# Designing a minibinder for a DUF488 family protein

How can a binder cover a surface where acidic side chains lie among hydrophobic ones? Burying nonpolar atoms is favorable, but taking water away from a carboxylate is costly unless it finds another partner. A site on a DUF488 family protein from Phormidium posed this problem for a helical minibinder of 94 residues.

Target sequence: MSLRIQTSCYSKVPPSPRAICISRGMPRGKQYKRYWPLAPGPWFKSVDQDEYRRRYFAQLNQLDPVEVLCDLFELTGQLDPILLCYEPPGQFCHRRLFAEWINAQCPSWEIPEMK

Starting binder: VSKLKPNEFLEGFFEVYEDNKEEIDRLFERFLSKHPKYKEEYERKKARAGDEDRVFVLLTALYRLRKDPDPDARRAFRELEEIILRALERKAAQ

A model of the two together, with the target as the first chain:
Amino acid sequence: MSLRIQTSCYSKVPPSPRAICISRGMPRGKQYKRYWPLAPGPWFKSVDQDEYRRRYFAQLNQLDPVEVLCDLFELTGQLDPILLCYEPPGQFCHRRLFAEWINAQCPSWEIPEMK
Amino acid sequence: VSKLKPNEFLEGFFEVYEDNKEEIDRLFERFLSKHPKYKEEYERKKARAGDEDRVFVLLTALYRLRKDPDPDARRAFRELEEIILRALERKAAQ
């Protein structure tokens, strides 16, 4: 069964009840809901992609994936969450690493990038 | 102390829910009948969700009971774990 969660970027998704910021920053003049546990740590600009993956997965492995899902749906008032970062689709981004991490918990749990 | 890891809970719940729907729903209804505030919150969440998401709303509402300050809530979660474990054992024996 789908989790009914998607990932996207700020250029495609304006502030709305479904939209959740998971980056360390936020677009100037915009007020998104924020979920800090999925934002990368302070190291995020100082490591290459391999180290980024390693550190981000280490961060995620401290979380309970079911509690994360509960938190996200509470933030949206039970509407399907859209998790947002800056990077356009296809670029390396932690929002897709989170999707990988969730899928590793249960193979049927997919978090697609919004088309 | 939970008997199921988070991923085991997710997989187990969805594996067994449809065949054990009445038992699981009655467990939660008994808890909600004694806790009007939780019932009101659950009904609000359910009304905001689409029909296709109602099983997910139920799953997450039950999972939140795991670490709830109210011992009745934590007991209800442990009972849910027992239902899931017994149902998984029954399926494995088929």

Every structure and binding effect described here was predicted by computation, and none was measured. In each round, a script mutated the best design so far, called the reference. Residues belong to the binder unless labelled as the target's.

## Helix 2, the loop and helix 3

Round 1 combined K45A and A49E. K45, on helix 2, had formed a salt bridge with target E74 and rested against target Q78, which loop residue A49 only grazed. The pair ranked worse and was dropped. Neither new residue held a steady contact. The lost salt bridge was a plausible cause, though adding a glutamate near an acidic surface could also have contributed.

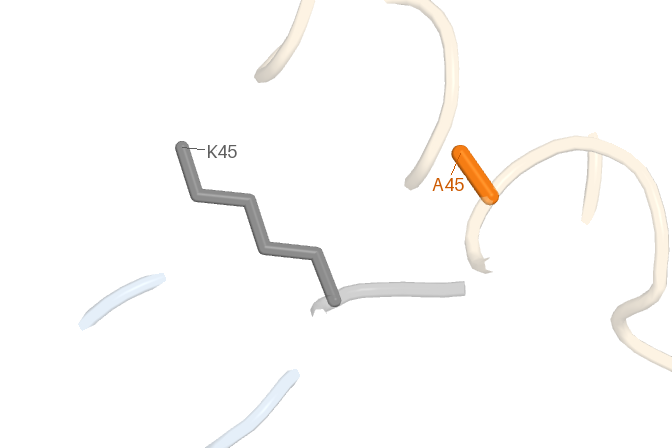
K45A, with the old binder laid onto the new pose, the old side chain gray and the new one orange; target residues, blue in close-ups, are too distant to appear here. In every panel, a dashed line is a polar contact in that particular model; some don't hold up in repeat predictions, and the text doesn't count them.

Round 2 tried A49G, removing the methyl group from the residue that brushed target Q78. The ranking was essentially unchanged, so the starting design remained the reference. Glycine made no lasting contact. Elsewhere, E11 gained a hydrogen bond to the backbone of target S108 while E52 lost its salt bridge to target R4, and such shifts may have cancelled out.

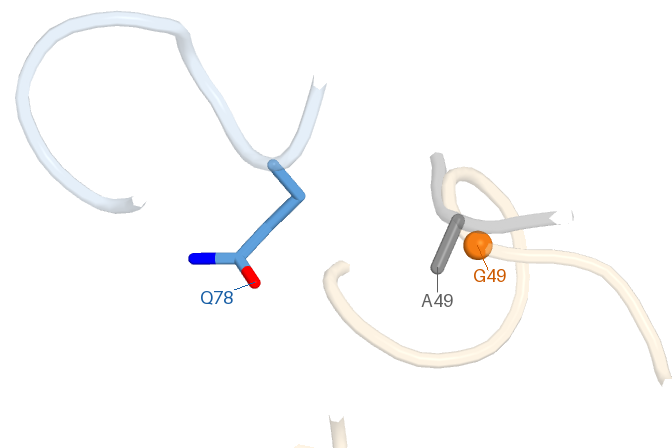
A49G beside target Q78.

Round 3 made L62I, at a helix 3 position with no steady hold on the target. This design was predicted to bind better and became the reference. Isoleucine also stayed off the target, although R48 gained packing against target Q78 and D53 lost packing against target R4. The β-branched side chain may have adjusted how the helices sat together, but the contacts did not explain the gain.

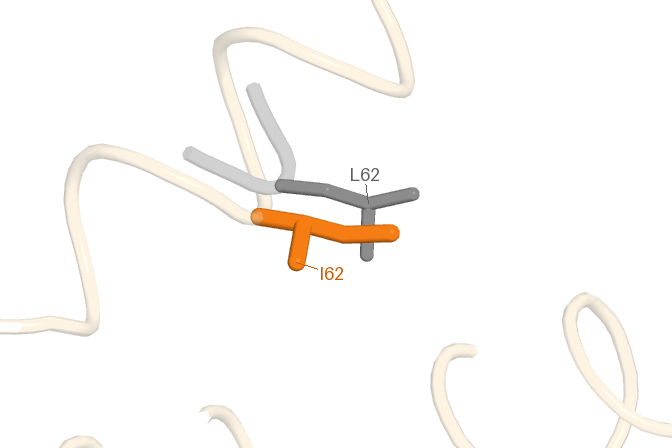
L62I, with no target residue near enough to draw.

## Helices 1 and 3 against the target's helices

Round 4 introduced N7F on helix 1. The asparagine had lain against target Q105 and hydrogen-bonded to its backbone. The predicted effect was neutral, and N7 stayed. The phenyl ring reached target P65, I102, Q105, C106 and W109, but it could not make the hydrogen bond, so the broader packing may only have repaid that loss.

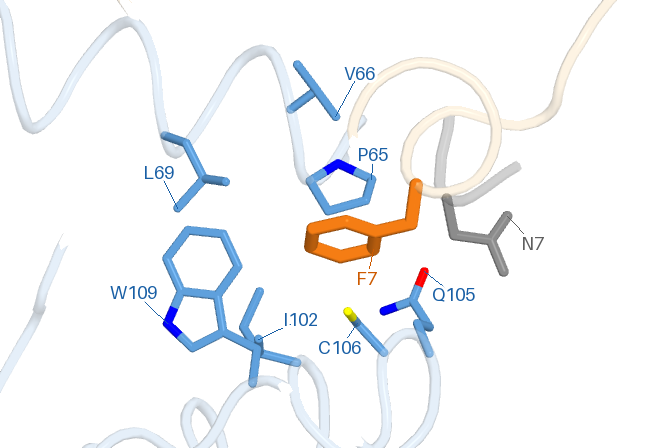
N7F among target P65, I102, Q105, C106 and W109.

Round 5 tested E11A, shortening a glutamate that only skimmed target C106, S108 and W109. The design was predicted to bind far worse and was discarded. Alanine kept just a faint touch on target W109. Such light contacts did not account for so large a drop, though the glutamate may have offered polar interactions with that target loop.

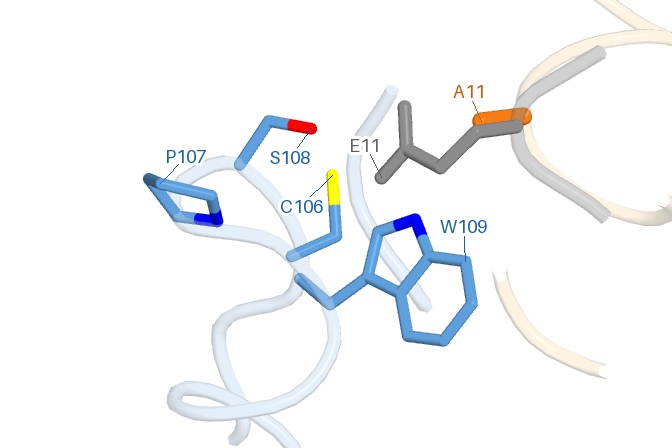
E11A beside target C106, P107, S108 and W109.

Round 6 made Y63L on helix 3. The tyrosine had hydrogen-bonded to target D64 and lain across target D64, V66 and E67. The predicted effect was strongly negative, so Y63 was retained. Leucine touched only target V66, and both P6 and R48 lost some packing. Tyrosine probably suited this mixed patch because its ring covered nonpolar atoms while its hydroxyl partnered a carboxylate.

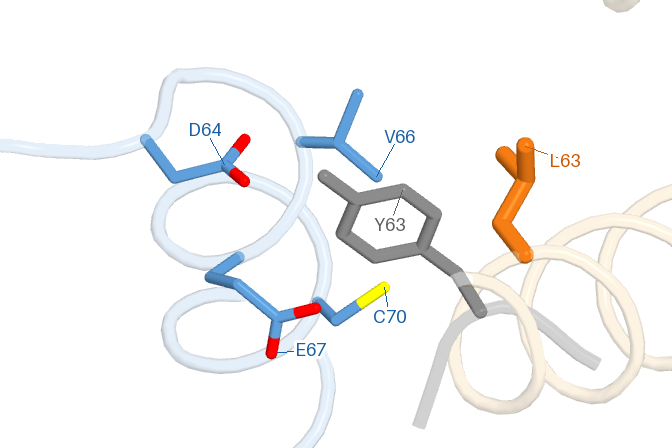
Y63L with target D64, V66, E67 and C70.

Round 7 brought in F56D, where the ring had pressed against target L69 and F73. The design ranked about level with the reference and was not adopted. Aspartate instead met target S2 and L3, hydrogen-bonding to the serine, and F14 also reached target L3. These contacts near the target's N-terminus may have compensated for the lost hydrophobic packing.

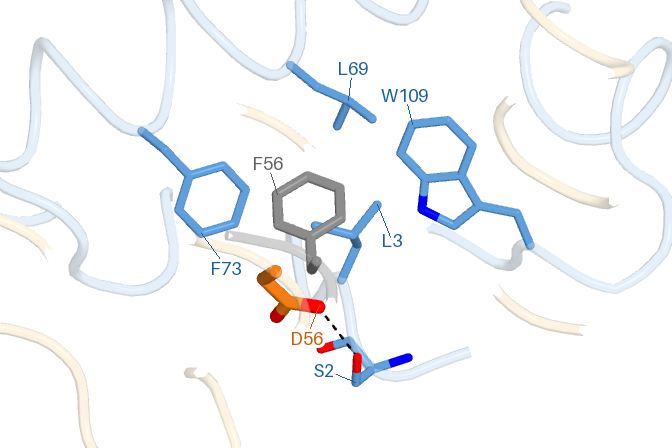
F56D with target S2, L3, L69, F73 and W109.

Round 8 paired R48Y with R64V. R48 had leaned on target G77 and Q78, while R64 had formed salt bridges with target E67, D71 and E74 and touched target C70. The pair ranked far worse and was rejected. The binder could no longer be placed on the target with confidence. Removing a positive charge from that acidic cluster was a likely cause, but the two mutations were not separated.

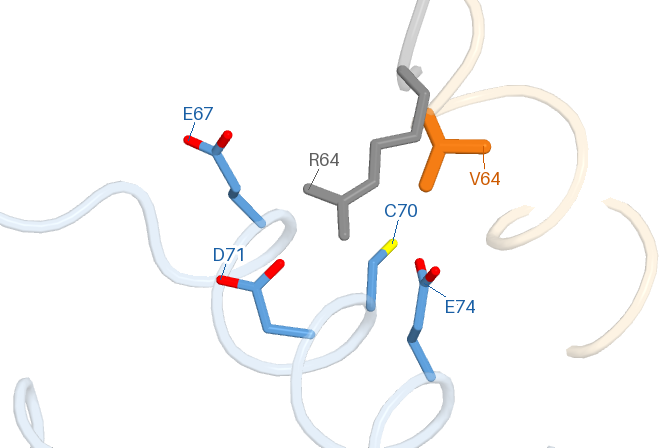
R64V with target E67, C70, D71 and E74.

## Helix 1 and the middle of the interface

Round 9 tried F14N, replacing a ring that rested on target M1. Predicted binding hardly moved, and the reference stood. Asparagine kept only a glancing contact with that methionine, while F56 picked up target L3. The ring's contact with the end of the target chain was apparently worth little, or was easily replaced.

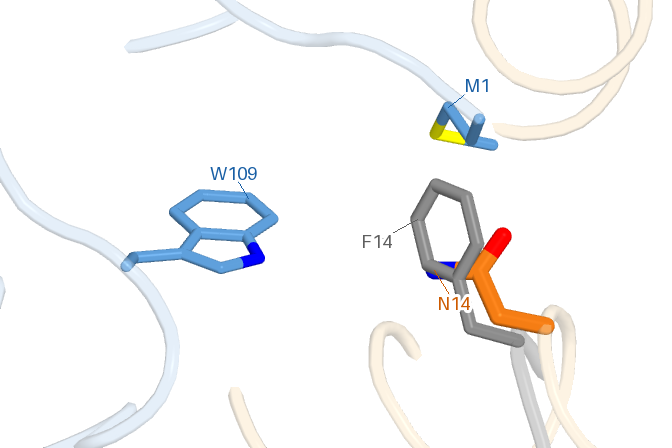
F14N near target M1 and W109.

Round 10 made P6Y, where the proline had nestled against target D64, P65 and V66. The predicted effect was large and negative, and proline was kept. No reliable bound arrangement emerged, so there were no new contacts to read. Tyrosine may have been too bulky for this spot, or proline's rigid backbone may have helped position the start of helix 1.

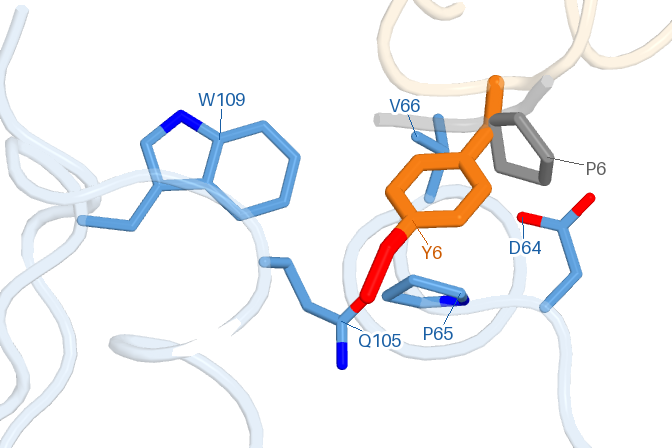
P6Y with target D64, P65, V66, Q105 and W109.

Round 11 combined D53N and F56M. D53 had formed a salt bridge with target R4 but also sat near the like charge of target D80, and F56 had contacted target L69 and F73. The pair ranked better, and both mutations joined L62I in the reference. N53 hydrogen-bonded to target D80, M56 lay against target F73, and L10 shifted from target V66 to target L69. Turning a repulsion into a hydrogen bond plausibly outweighed the salt bridges to target R4 lost at positions 52 and 53. The flexible methionine may also have helped, and neither mutation was tested alone.

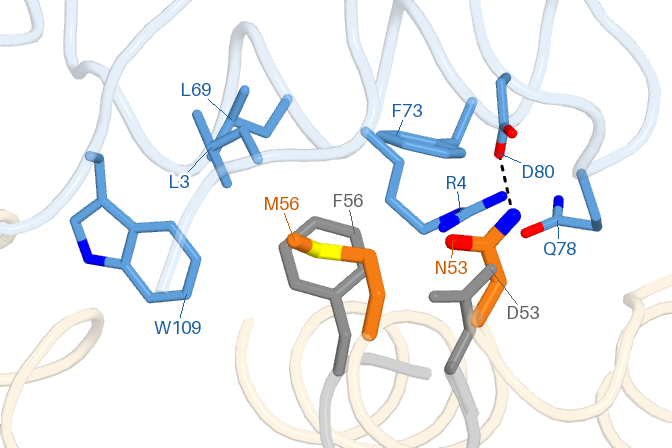
D53N and F56M with target residues including R4, L69, F73 and D80.

Round 12 tested F14Y, at a ring that now touched target M1 and W109. The predicted effect was negligible, so F14 remained. Tyrosine kept the same partners, and its hydroxyl seemed to add nothing. Together with F14N, this suggested a tolerant position.

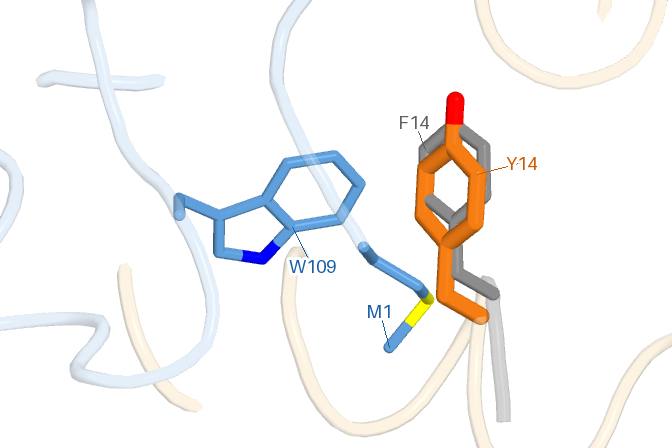
F14Y near target M1 and W109.

## Outlying positions and the charged face

Round 13 made S33A, at a helix 1 serine with no stable target contact. The design ranked about the same and was set aside. Alanine did not engage the target either, and its greater preference for helices evidently made little difference.

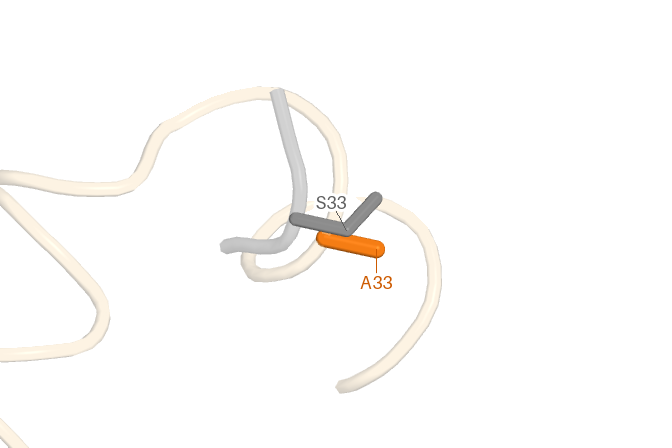
S33A, with no target residue within drawing range.

Round 14 introduced D51E, lengthening a helix 3 side chain that had no regular partner on the target. The design was predicted to bind better and became the reference. E51 found no partner either, but contacts shifted elsewhere: A49 settled against target Q78, E11 moved its packing from target W109 to target S108, and L10 returned from target L69 to target V66. R48 also lost a hydrogen bond to the backbone of target G77. Glutamate generally suits helices better than aspartate, so an indirect structural effect was possible, though unproven.

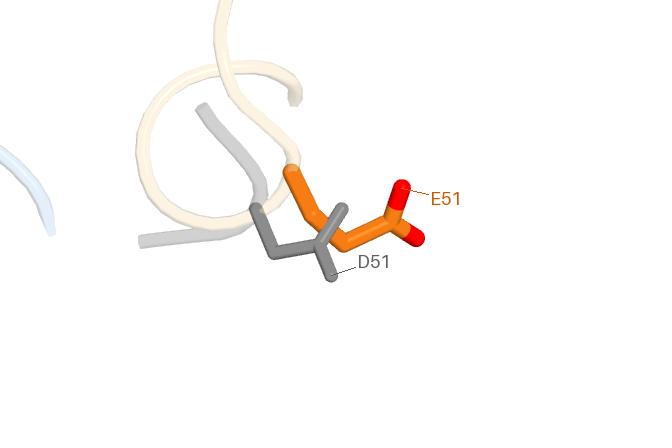
D51E, with no target residue close enough to show.

Round 15 paired E52M with R64N. E52 had sat near the like charge of target D80, while R64 still bridged target E67, D71 and E74 and touched target C70. The design was predicted to bind far worse and was not kept. M52 reached target M1, N64 held no steady contact, and both N53 and V57 came away from target F73. A new salt bridge from binder K67 to target E67 did not rescue it. As in round 8, losing R64 was the natural suspect, but a second mutation again clouded the inference.

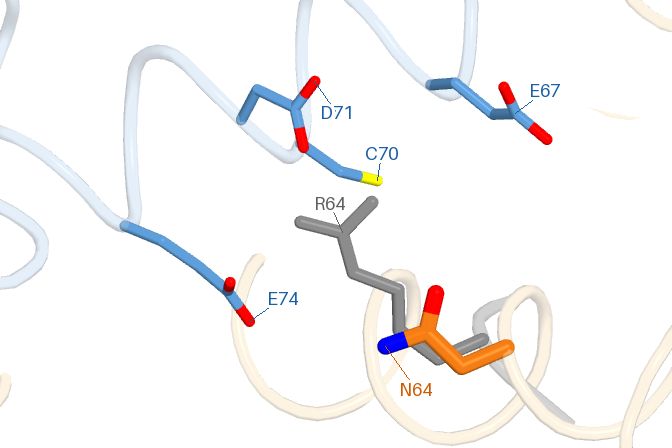
R64N with target E67, C70, D71 and E74.

Round 16 combined N7A and R48Y. N7 had touched target Q105 and hydrogen-bonded to its backbone, and R48 had rested on target G77. The predicted effect was negative, leaving the reference unchanged. A7 kept the packing without the hydrogen bond, and Y48 only grazed target G77, Q78 and L79. E11, M56 and T60 also lost some packing. Unlike phenylalanine in round 4, alanine offered no extra surface in exchange for the bond, although the loss of the arginine could equally have been responsible.

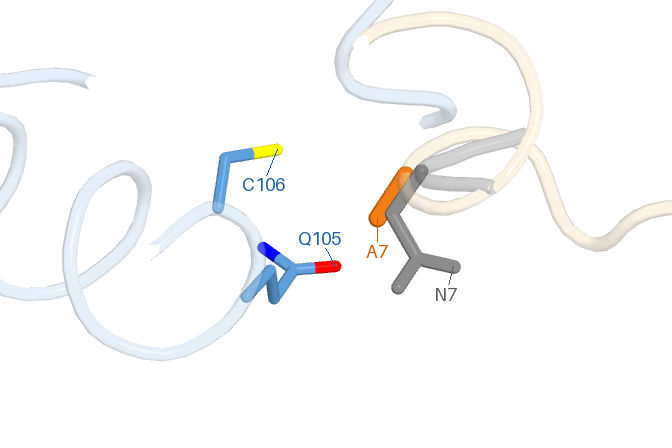
N7A beside target Q105 and C106.

## The interface as a whole

The best design came from round 14. It carried D51E, D53N, F56M and L62I, ranked far better than the start, and had a confidently predicted interface.

Final binder: VSKLKPNEFLEGFFEVYEDNKEEIDRLFERFLSKHPKYKEEYERKKARAGEENRVMVLLTAIYRLRKDPDPDARRAFRELEEIILRALERKAAQ

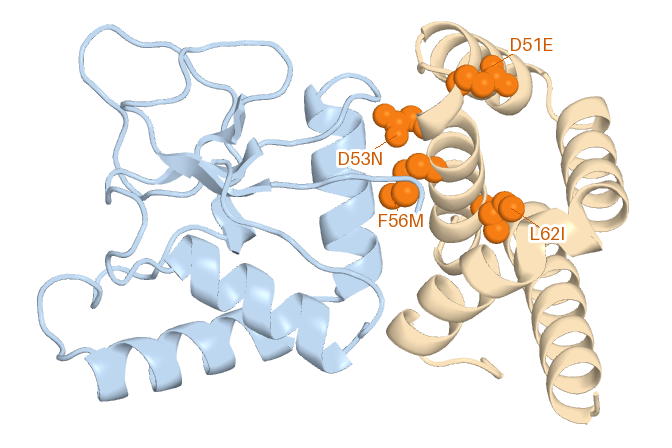
The final complex, with the target pale blue, the binder pale orange and the side chains that differ from the start as orange spheres.

The predictions favored a binder that answered the target's acids with positive charges and hydrogen bonds. R64 faced target E67, D71 and E74, supported by K45 at target E74 and R66 at target D64 and E67. Y63 supplied both a ring for packing and a hydroxyl for target D64. Neutral N53 beside target D80 was favored together with M56, which ended up among target L3, L69, C70 and F73.

On helix 1, the favored design kept a compact proline at position 6, a hydrogen-bonding asparagine at 7 and a nonpolar leucine at 10. It also kept E11, which in the final model hydrogen-bonded to target S108. Position 14 tolerated both substitutions tried, and conservative mutations without direct contacts, at 51 and 62, improved predicted binding.

The predictions argued against a bulky ring at position 6, alanine at 11 and leucine at 63. On the weaker evidence of paired mutations, they also argued against stripping the positive charges from positions 45, 48 and 64.